Designing a minibinder against 7-methyl-GTP pyrophosphatase

A histidine on a loop of the target, flanked by a proline and a threonine, marks this site on 7-methyl-GTP pyrophosphatase from Gammaproteobacteria. The site combines loop residues with a neighbouring glutamine-rich helix, and a 72-residue minibinder meets it with two helices. Nothing here is measured experimentally: structures and binding effects alike are computational predictions.

Target sequence: MQDTHGLSTINSQTNPDSNGLPPIILGSTSIFRKQMLEKLHLPFDTDKPEVDETPLQGERPEAMVARLSLAKAQAVAGKHPDALIIGSDQCAVFDNHPIGKPHTFAVAQQQLRQFSGQSITFYTGLVVINGQTGKTYQKMDTTVVHFRELSDNVIDNYLTIEQPLNCAGSFKSEGLGVTLFQRIDSRDPNALIGLPLMDLTDIFYQMGYPLPLKP

Starting binder sequence: SSIRRRLRFLRELYRLYLGAIREAAAKMANGSNEDREELLEELKDLLRWAAMLRQWIAEAEREEDREERRRS

The two are predicted to dock like this:
């Protein structure tokens, strides 16, 4: 009786809990993705996806993000066959080309000078593999960042303070980078930071787990 | 908007990545000691991006040539 078949009708069928939910594995070593997933208040572990991230010849950025999100989830799913695996990948795009990390102040300066008054598109892919059902879910978030017209002094001040040299596009939107933008067009602000949580929530609803779950 | 603007952007970025490669290589050569593994990862990423930029420049140059021939 105490087992899995719900409770009183007033709230048991309308009060979702984690009963039957597989163990969750985030297939990422990104601290930002981990922090985003923690916002959902679900227990999970992390595991490193061992995937060759080299772009394919002539591959469009959104196709690459979709492919790598799937590949990362699949690689981790192979190690955890009964788990719920979350994989993700992200690409910043300017003028139809992917944008990499600057690594140096000089590259960062040039990137931000080029972005001044322009827009950058971020594609964030999300894949969930349910190892218990065998089902795979796939989503894509698109976020457009519109930059202000930036003077060289503003660019240099920003780079000196935040030092975002390990960030594609030379900014962190969740920090001081907000001062560089005229506008951000997005469904989900969490996607730009690391993980598209609204898409993930949609997938949990499809699996029968309408978040947030009962504590 | 134009292929020429894109080429100026790609070429400038390429030159700066080459500079960043030289800086990382110099740090490794000077026994910039405890960060060797991190510098190696940085150098690999820089070389990969430099190679992609060179390819994109070549593609954009071919596109520019095709547009000029159509206009003539």
């Amino acid at each position: 009786m105490q087992d899995t078949h719900g409770l009183s009708t007033i709230n048991s069928q309308t009060n979702p809990d984690s009963n039957g939910l597989p163990p969750i594995i985030l297939g990422s070593t990104s601290i930002f993705r981990k922090q985003m997933l923690e916002k959902l208040h679900l227990p999970f572990d992390t595991d490193k996806p061992e995937v060759d991230e080299t772009p394919l010849q002539g591959e469009r950025p959104e196709a690459m993000v979709a492919r790598l999100s799937l590949a990362k989830a699949q690689a981790v799913a192979g190690k955890h066959p009964d788990a719920l695996i979350i994989g993700s990948d992200q690409c910043a795009v300017f003028d139809n080309h992917p944008i990499g990390k600057p690594h140096t102040f000089a590259v960062a300066q040039q990137q931000l000078r080029q972005f001044s008054g322009q827009s950058i598109t971020f594609y964030t892919g999300l894949v969930v593999i349910n190892g218990q059902t065998g089902k795979t879910y796939q989503k894509m978030d698109t976020t457009v960042v519109h930059f202000r017209e930036l003077s060289d002094n503003v660019i240099d001040n920003y780079l000196t303070i935040e030092q975002p040299l390990n960030c594609a596009g030379s900014f962190k939107s969740e920090g001081l980078g907000v001062t560089l933008f005229q506008r951000i067009d997005s469904r989900d602000p969490n996607a730009l930071i690391g993980l598209p949580l609204m898409d993930l929530t949609d997938i949990f609803y499809q699996m029968g787990y309408p978040l947030p779950l009962k504590p | 908007s134009s292929i020429r603007r894109r080429l100026r952007f790609l070429r400038e970025l390429y030159r700066l990545y080459l500079g960043a490669i030289r800086e990382a290589a110099a740090k490794m050569a000077n026994g910039s000691n405890e960060d060797r593994e991190e510098l190696l990862e940085e150098l690999k990423d820089l070389l990969r991006w430099a190679a992609m930029l060179r390819q994109w420049i070549a593609e954009a140059e071919r596109e520019e040539d095709r547009e000029e021939r159509r206009r003539s």

In the starting model, the binder's first helix lies along the target's helix, from Ala106 to Gln114, and reaches the loop at His97, Lys101 and Thr104. Its second helix covers the target's His97 to Gly100 and surrounds that landmark histidine, His103. Substitutions always refer to the binder, and each variant is built on and compared with the best design so far.

1. Q: What does p.Glu12Gln, in the first helix, do?

A: It is predicted to be neutral. The binder's Glu12 rests against the target's Gln110, and glutamine does the same. The side chains are nearly identical in shape, so the negative charge appears to add little. Glu12 stays.

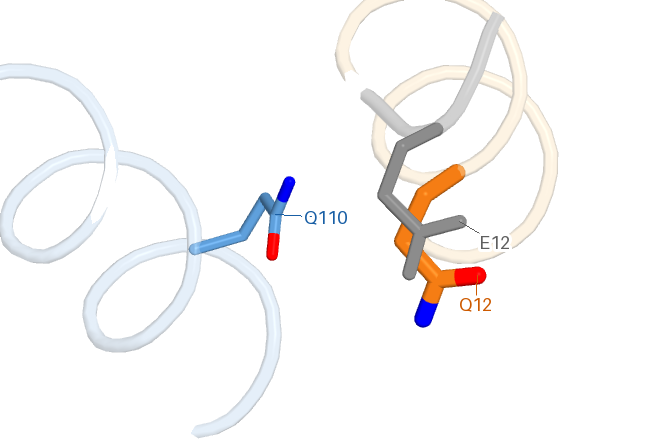
Close-up of p.Glu12Gln beside Gln110, with the old side chain in gray, the new one in orange and target residues in blue. Here and below, any dashes link polar atoms that lie close in one sampled model; the discussion ignores those that don't recur across predictions.

2. Q: How does p.Glu12Phe/p.Arg48Lys, with a change in each helix, compare?

A: Predicted affinity decreases, and the pair is dropped. Phenylalanine still meets the target's Gln110. At binder position 48, arginine grazes the target's Glu53 and Thr54, whereas lysine grazes only Glu53. A nonpolar ring may be a poor partner for glutamine, or the shorter lysine may cost something; their effects cannot be separated.

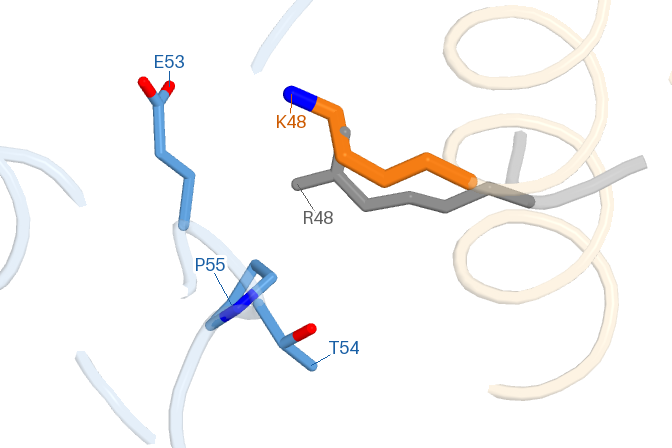
The p.Arg48Lys substitution with the target's Glu53, Thr54 and Pro55.

3. Q: What follows from p.Ala24Leu, further along the first helix?

A: The variant underperforms in silico, so alanine remains. Neither side chain makes a lasting contact with the target, and the contacts therefore do not explain the loss.

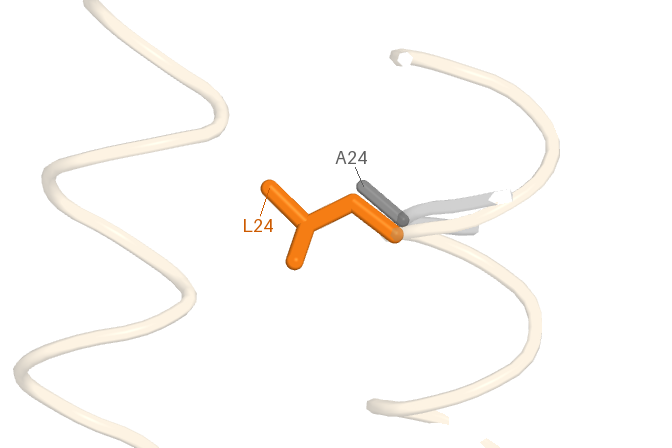
The p.Ala24Leu substitution, with no target residue near enough to be drawn.

4. Q: Does p.Gln55Ser, in the second helix, change the prediction?

A: Predicted affinity is essentially unchanged. The binder's Gln55 only brushes the target's Gln57, and the shorter serine loses that touch. Such a marginal contact seems dispensable, but removing it brings no gain, and Gln55 stays.

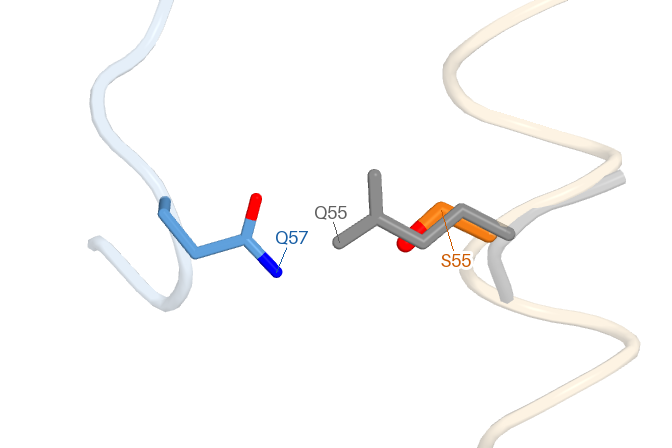
The p.Gln55Ser substitution near the target's Gln57.

5. Q: What is the effect of p.Leu13Ser/p.Asp45Thr?

A: The pair comes out about level in the prediction and is not kept. The binder's Leu13 lightly touches the target's Val107 and Gln111, while serine just reaches Gln110. The binder's Asp45 hydrogen-bonds to the target's His103; threonine stays against the ring without that bond. The bond thus seems nonessential, unless the other substitution offsets its loss.

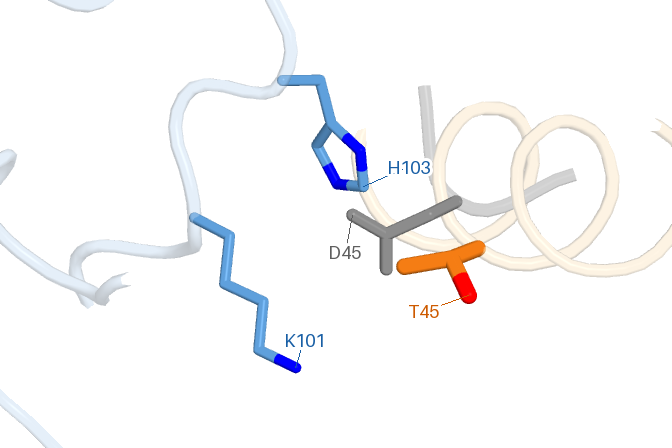
The p.Asp45Thr substitution with the target's Lys101 and His103.

6. Q: How does p.Glu23Ser, in the first helix, fare?

A: It makes little difference to predicted affinity. The binder's Glu23 skims the target's Thr104, and serine has no persistent partner. Neither length nor negative charge seems necessary at this edge of the interface. The best design so far is unchanged.

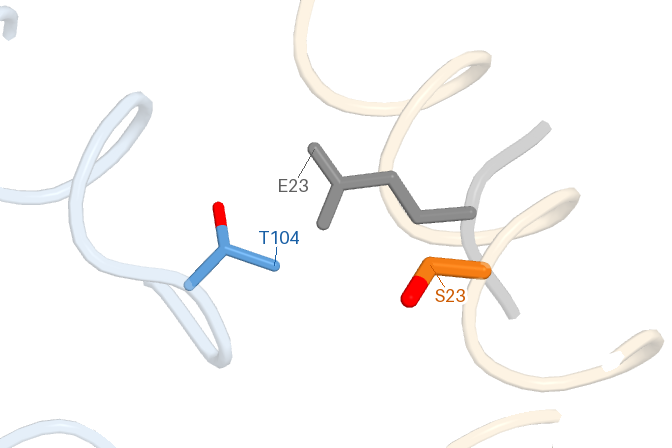
The p.Glu23Ser substitution near the target's Thr104.

7. Q: What happens with p.Leu16Val/p.Glu23Arg?

A: Predicted affinity is far lower, and the variant is discarded. No reliable binding arrangement emerges, so its contacts cannot be read. The binder's Leu16 normally nestles among the target's Ala106, Val107 and Gln110. Valine is shorter and less suited to a helix, which could undermine that fit, although the charge reversal near the target's Thr104 may also contribute.

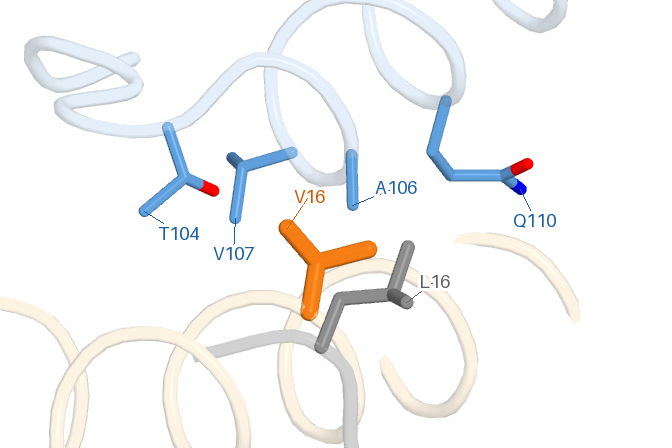
The p.Leu16Val substitution, with the variant overlaid on the earlier design's pose, beside the target's Thr104, Ala106, Val107 and Gln110.

8. Q: Where does p.Phe9Leu/p.Glu12Asp leave the design?

A: It comes out behind in the prediction, and neither substitution is retained. The binder's Phe9 lies against the target's Phe94 and Gln114, but leucine keeps only Gln114. Aspartate, one carbon shorter than glutamate, scarcely reaches the target's Gln110. Both side chains lose contact, so either could be responsible.

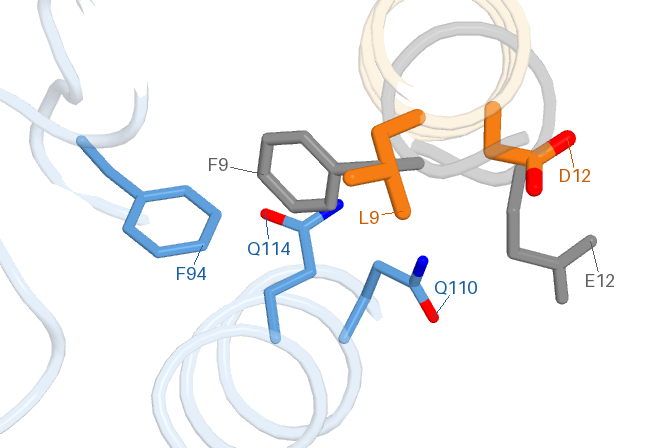
The p.Phe9Leu/p.Glu12Asp substitutions with the target's Phe94, Gln110 and Gln114.

9. Q: What does p.Arg6Tyr, near the start of the first helix, do?

A: It is predicted to be strongly deleterious, so Arg6 stays. The arginine lies against the target's His97, and tyrosine trades that packing for a hydrogen bond to the same residue. A new hydrogen bond is no guarantee of improvement. A flexible, positive side chain may better suit this loop, which also carries the target's acidic Asp95.

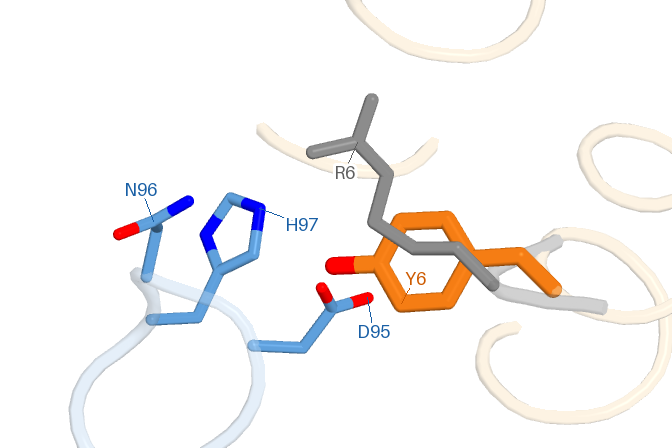
The p.Arg6Tyr substitution with the target's Asp95, Asn96 and His97.

10. Q: How does p.Glu12Asp/p.Tyr17Phe compare?

A: Predicted affinity decreases sharply, and the pair is set aside. The model cannot place this binder with confidence. In the best design so far, the binder's Tyr17 leans on the target's Val107 and hydrogen-bonds to the backbone of Lys101. Phenylalanine lacks the hydroxyl for that bond, a plausible cause of the drop. However, Asp12 also appears in variant 8, which underperforms, and may share the blame.

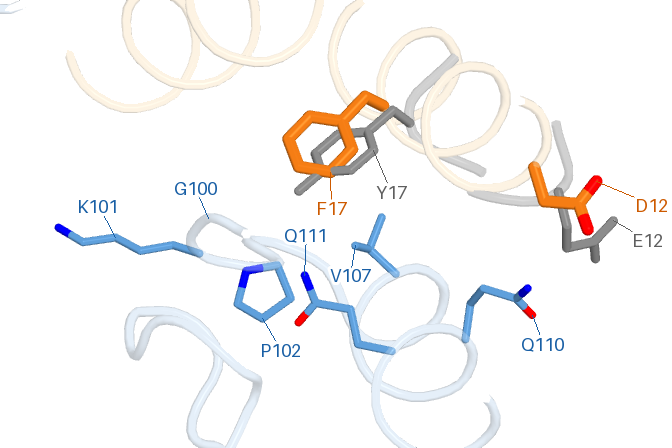
The p.Glu12Asp/p.Tyr17Phe substitutions with the target's Gly100, Lys101, Pro102, Val107, Gln110 and Gln111.

11. Q: What is the result of p.Phe9Asn/p.Leu46Ser?

A: The variant outperforms in silico and becomes the best design so far, carrying both substitutions forward. The binder's Asn9 gives up the target's Phe94 but stays against Gln114, to which its backbone now forms a hydrogen bond. Ser46 only grazes the target's His103, where leucine made fuller contact. Meanwhile, the binder's Leu13 settles against the target's Gln110 and Gln114. A smaller, polar residue at position 9 may let the helices fit together better, but neither substitution is tested alone.

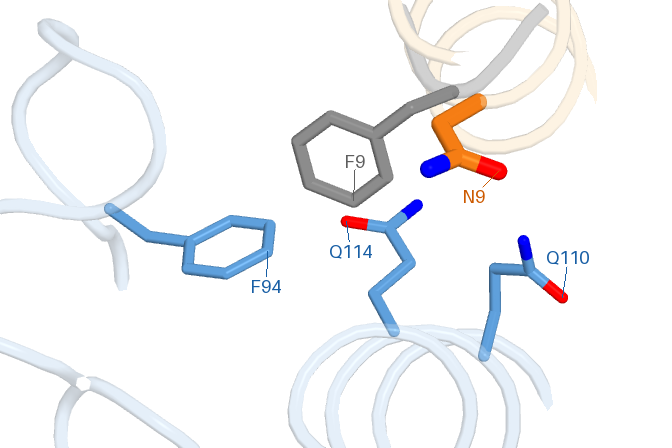
The p.Phe9Asn substitution with the target's Phe94, Gln110 and Gln114.

12. Q: What does p.Trp49Gln, in the second helix, do?

A: The prediction is about even, and Trp49 stays. The tryptophan spreads across the target's Pro98, Ile99 and Gly100, whereas glutamine merely brushes Gly100. The contacts do not explain why so much packing can go at so little cost: a broad contact is not necessarily an indispensable one.

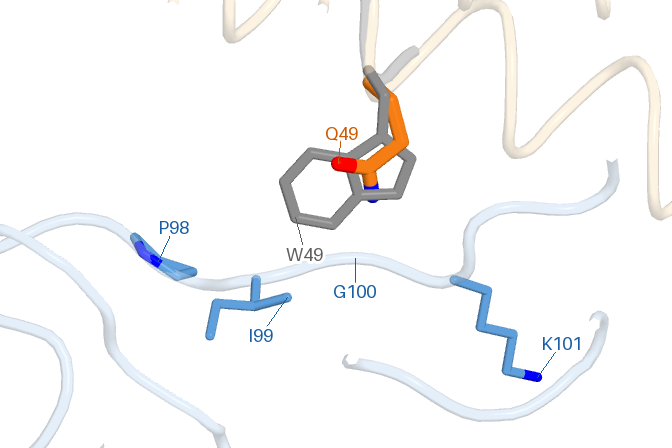
The p.Trp49Gln substitution with the target's Pro98, Ile99, Gly100 and Lys101.

13. Q: How does p.Leu16Phe/p.Tyr17Asp, at adjacent positions, fare?

A: It falls far behind in the prediction and is rejected. No dependable model of the complex results. Phenylalanine may be too bulky for leucine's place beside the target's Ala106 and Val107. Aspartate has neither tyrosine's ring to cover Val107 nor its reach toward the target's Lys101 backbone. Either change could disrupt the fit.

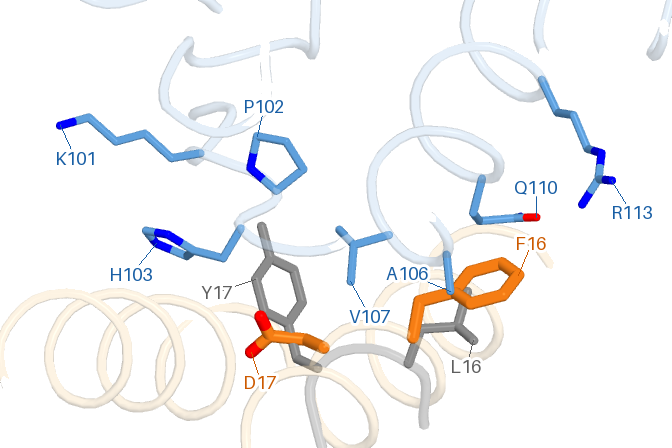
The p.Leu16Phe/p.Tyr17Asp substitutions, with the variant overlaid on the earlier design's pose, beside the target's Lys101, Pro102, His103, Ala106, Val107, Gln110 and Arg113.

14. Q: What follows from p.Glu23Gln/p.Trp49Thr?

A: Predicted affinity is much lower, so neither is adopted. Gln23 skims the target's Thr104 as glutamate did, while Thr49 keeps only a faint contact with the target's Gly100. The binder shifts: its Ala20 leaves the target's Thr104, and its Tyr17 gains contact with Lys101 and hydrogen bonds to Gln111 and the Gly100 backbone. Since glutamine is tolerated at position 49, losing the ring is not a sufficient explanation. Threonine's short, branched shape may suit this helix poorly, though its effect is not isolated.

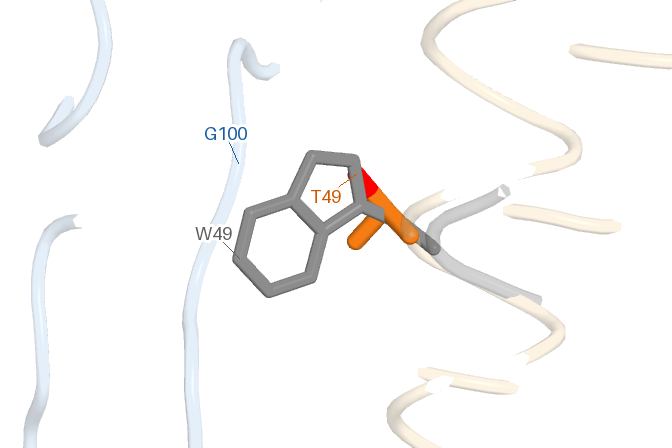
The p.Trp49Thr substitution near the target's Gly100, with the old binder overlaid on the new pose.

15. Q: What happens with p.Arg6Asn/p.Trp49Thr?

A: This pair underperforms heavily in silico and is dropped. The binder's Arg6, which now rests against the target's Asp95, gives way to an asparagine with no stable partner. Thr49 contacts only the target's Gly100. The binder moves again, losing the Asn9 bond to the target's Gln114 and the Ala20 contact with Thr104. New interactions, including a salt bridge from the binder's Arg48 to the target's Glu53, do not make up for it. Both variants with Thr49 shift, which casts suspicion on threonine, but variant 9 shows that replacing Arg6 can be costly by itself.

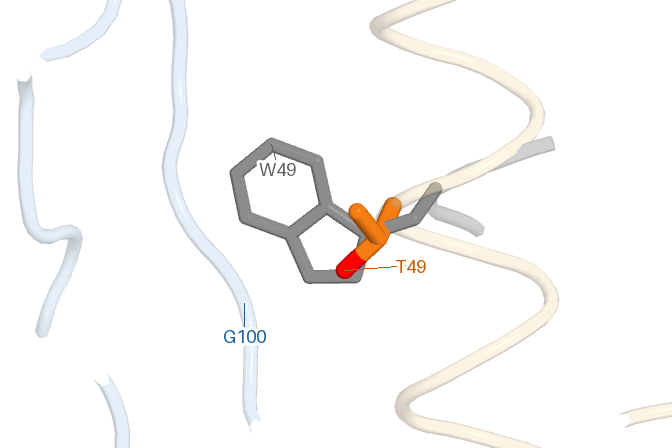
The p.Trp49Thr substitution beside the target's Gly100, with the old binder superimposed on the new pose.

16. Q: How does p.Leu10Phe, in the first helix, compare?

A: Predicted affinity increases, and this becomes the best design so far. The binder's Leu10 hardly reaches the target's His97, whereas phenylalanine sits against it, and the binder's Arg6 regains its contact there too. The larger, flat ring probably covers the histidine more fully. The gain comes despite the loss of the Asn9 backbone bond to the target's Gln114, suggesting that this bond is not essential.

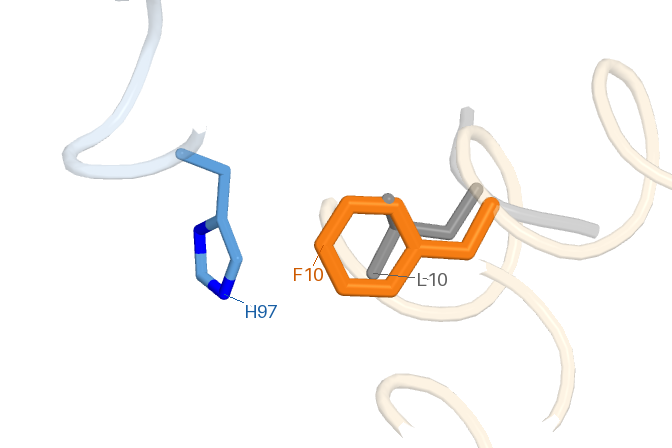
The p.Leu10Phe substitution beside the target's His97.

17. Q: What does p.Glu12Gln do in this background?

A: It is again predicted to be neutral. Both side chains lie against the target's Gln110, supporting the idea that reach matters more here than charge. Glu12 is retained.

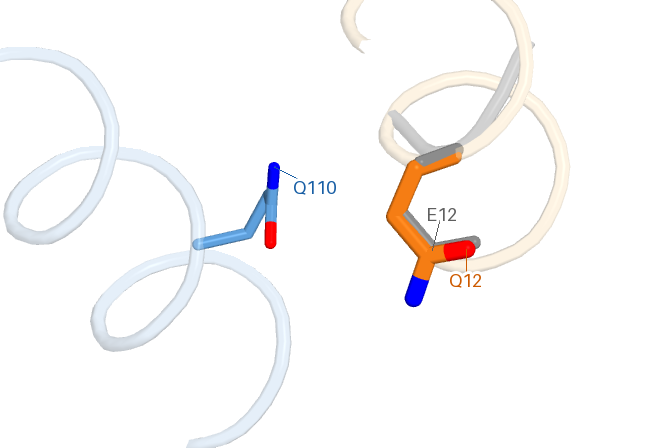
The p.Glu12Gln substitution beside the target's Gln110.

The best design overall is variant 16, which carries p.Phe9Asn/p.Leu10Phe/p.Leu46Ser. Its predicted affinity is far higher than that of the starting binder, and its interface is modelled with confidence.

Final binder sequence: SSIRRRLRNFRELYRLYLGAIREAAAKMANGSNEDREELLEELKDSLRWAAMLRQWIAEAEREEDREERRRS

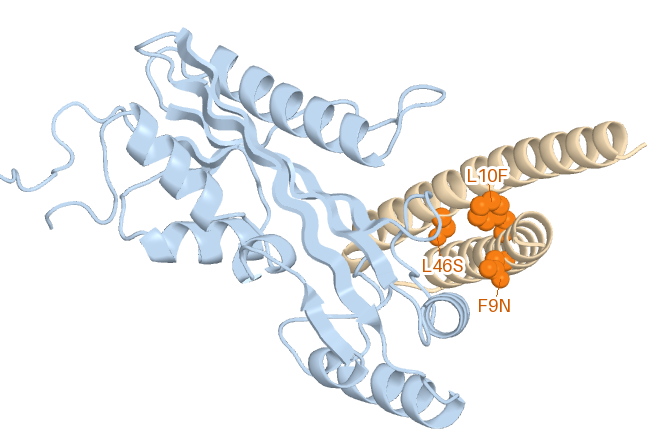
The whole final complex, with the target in pale blue, the binder in pale orange and side chains that differ from the start as orange spheres.

What this target wants from a binder

Around the target's His97, the predictions favor an aromatic ring at binder position 10 and arginine at position 6, which forms a salt bridge with the target's Asp95 in the final model. The binder's Trp56 also covers the target's His97 and Pro98, though it is never varied.

Along the target's helix, they favor keeping the binder's Leu16 against Ala106, Val107 and Gln110, and its Tyr17 against Val107, with the hydroxyl available to the Lys101 backbone. Every variant altering either residue fares far worse in the prediction, although each carries two substitutions. Binder position 12 accepts glutamate or glutamine beside the target's Gln110. Asparagine at position 9 is favored together with serine at position 46.

The binder's Glu42 and Asp45 flank the target's His103, though the Asp45 hydrogen bond appears optional. Binder position 49 accepts tryptophan or glutamine near the target's Gly100, and positions 23 and 55 tolerate serine.

The predictions argue against tyrosine at binder position 6 and leucine at position 24. With less certainty, because they appear only in pairs, they also disfavor asparagine at position 6, aspartate or phenylalanine at position 12, and threonine at position 49.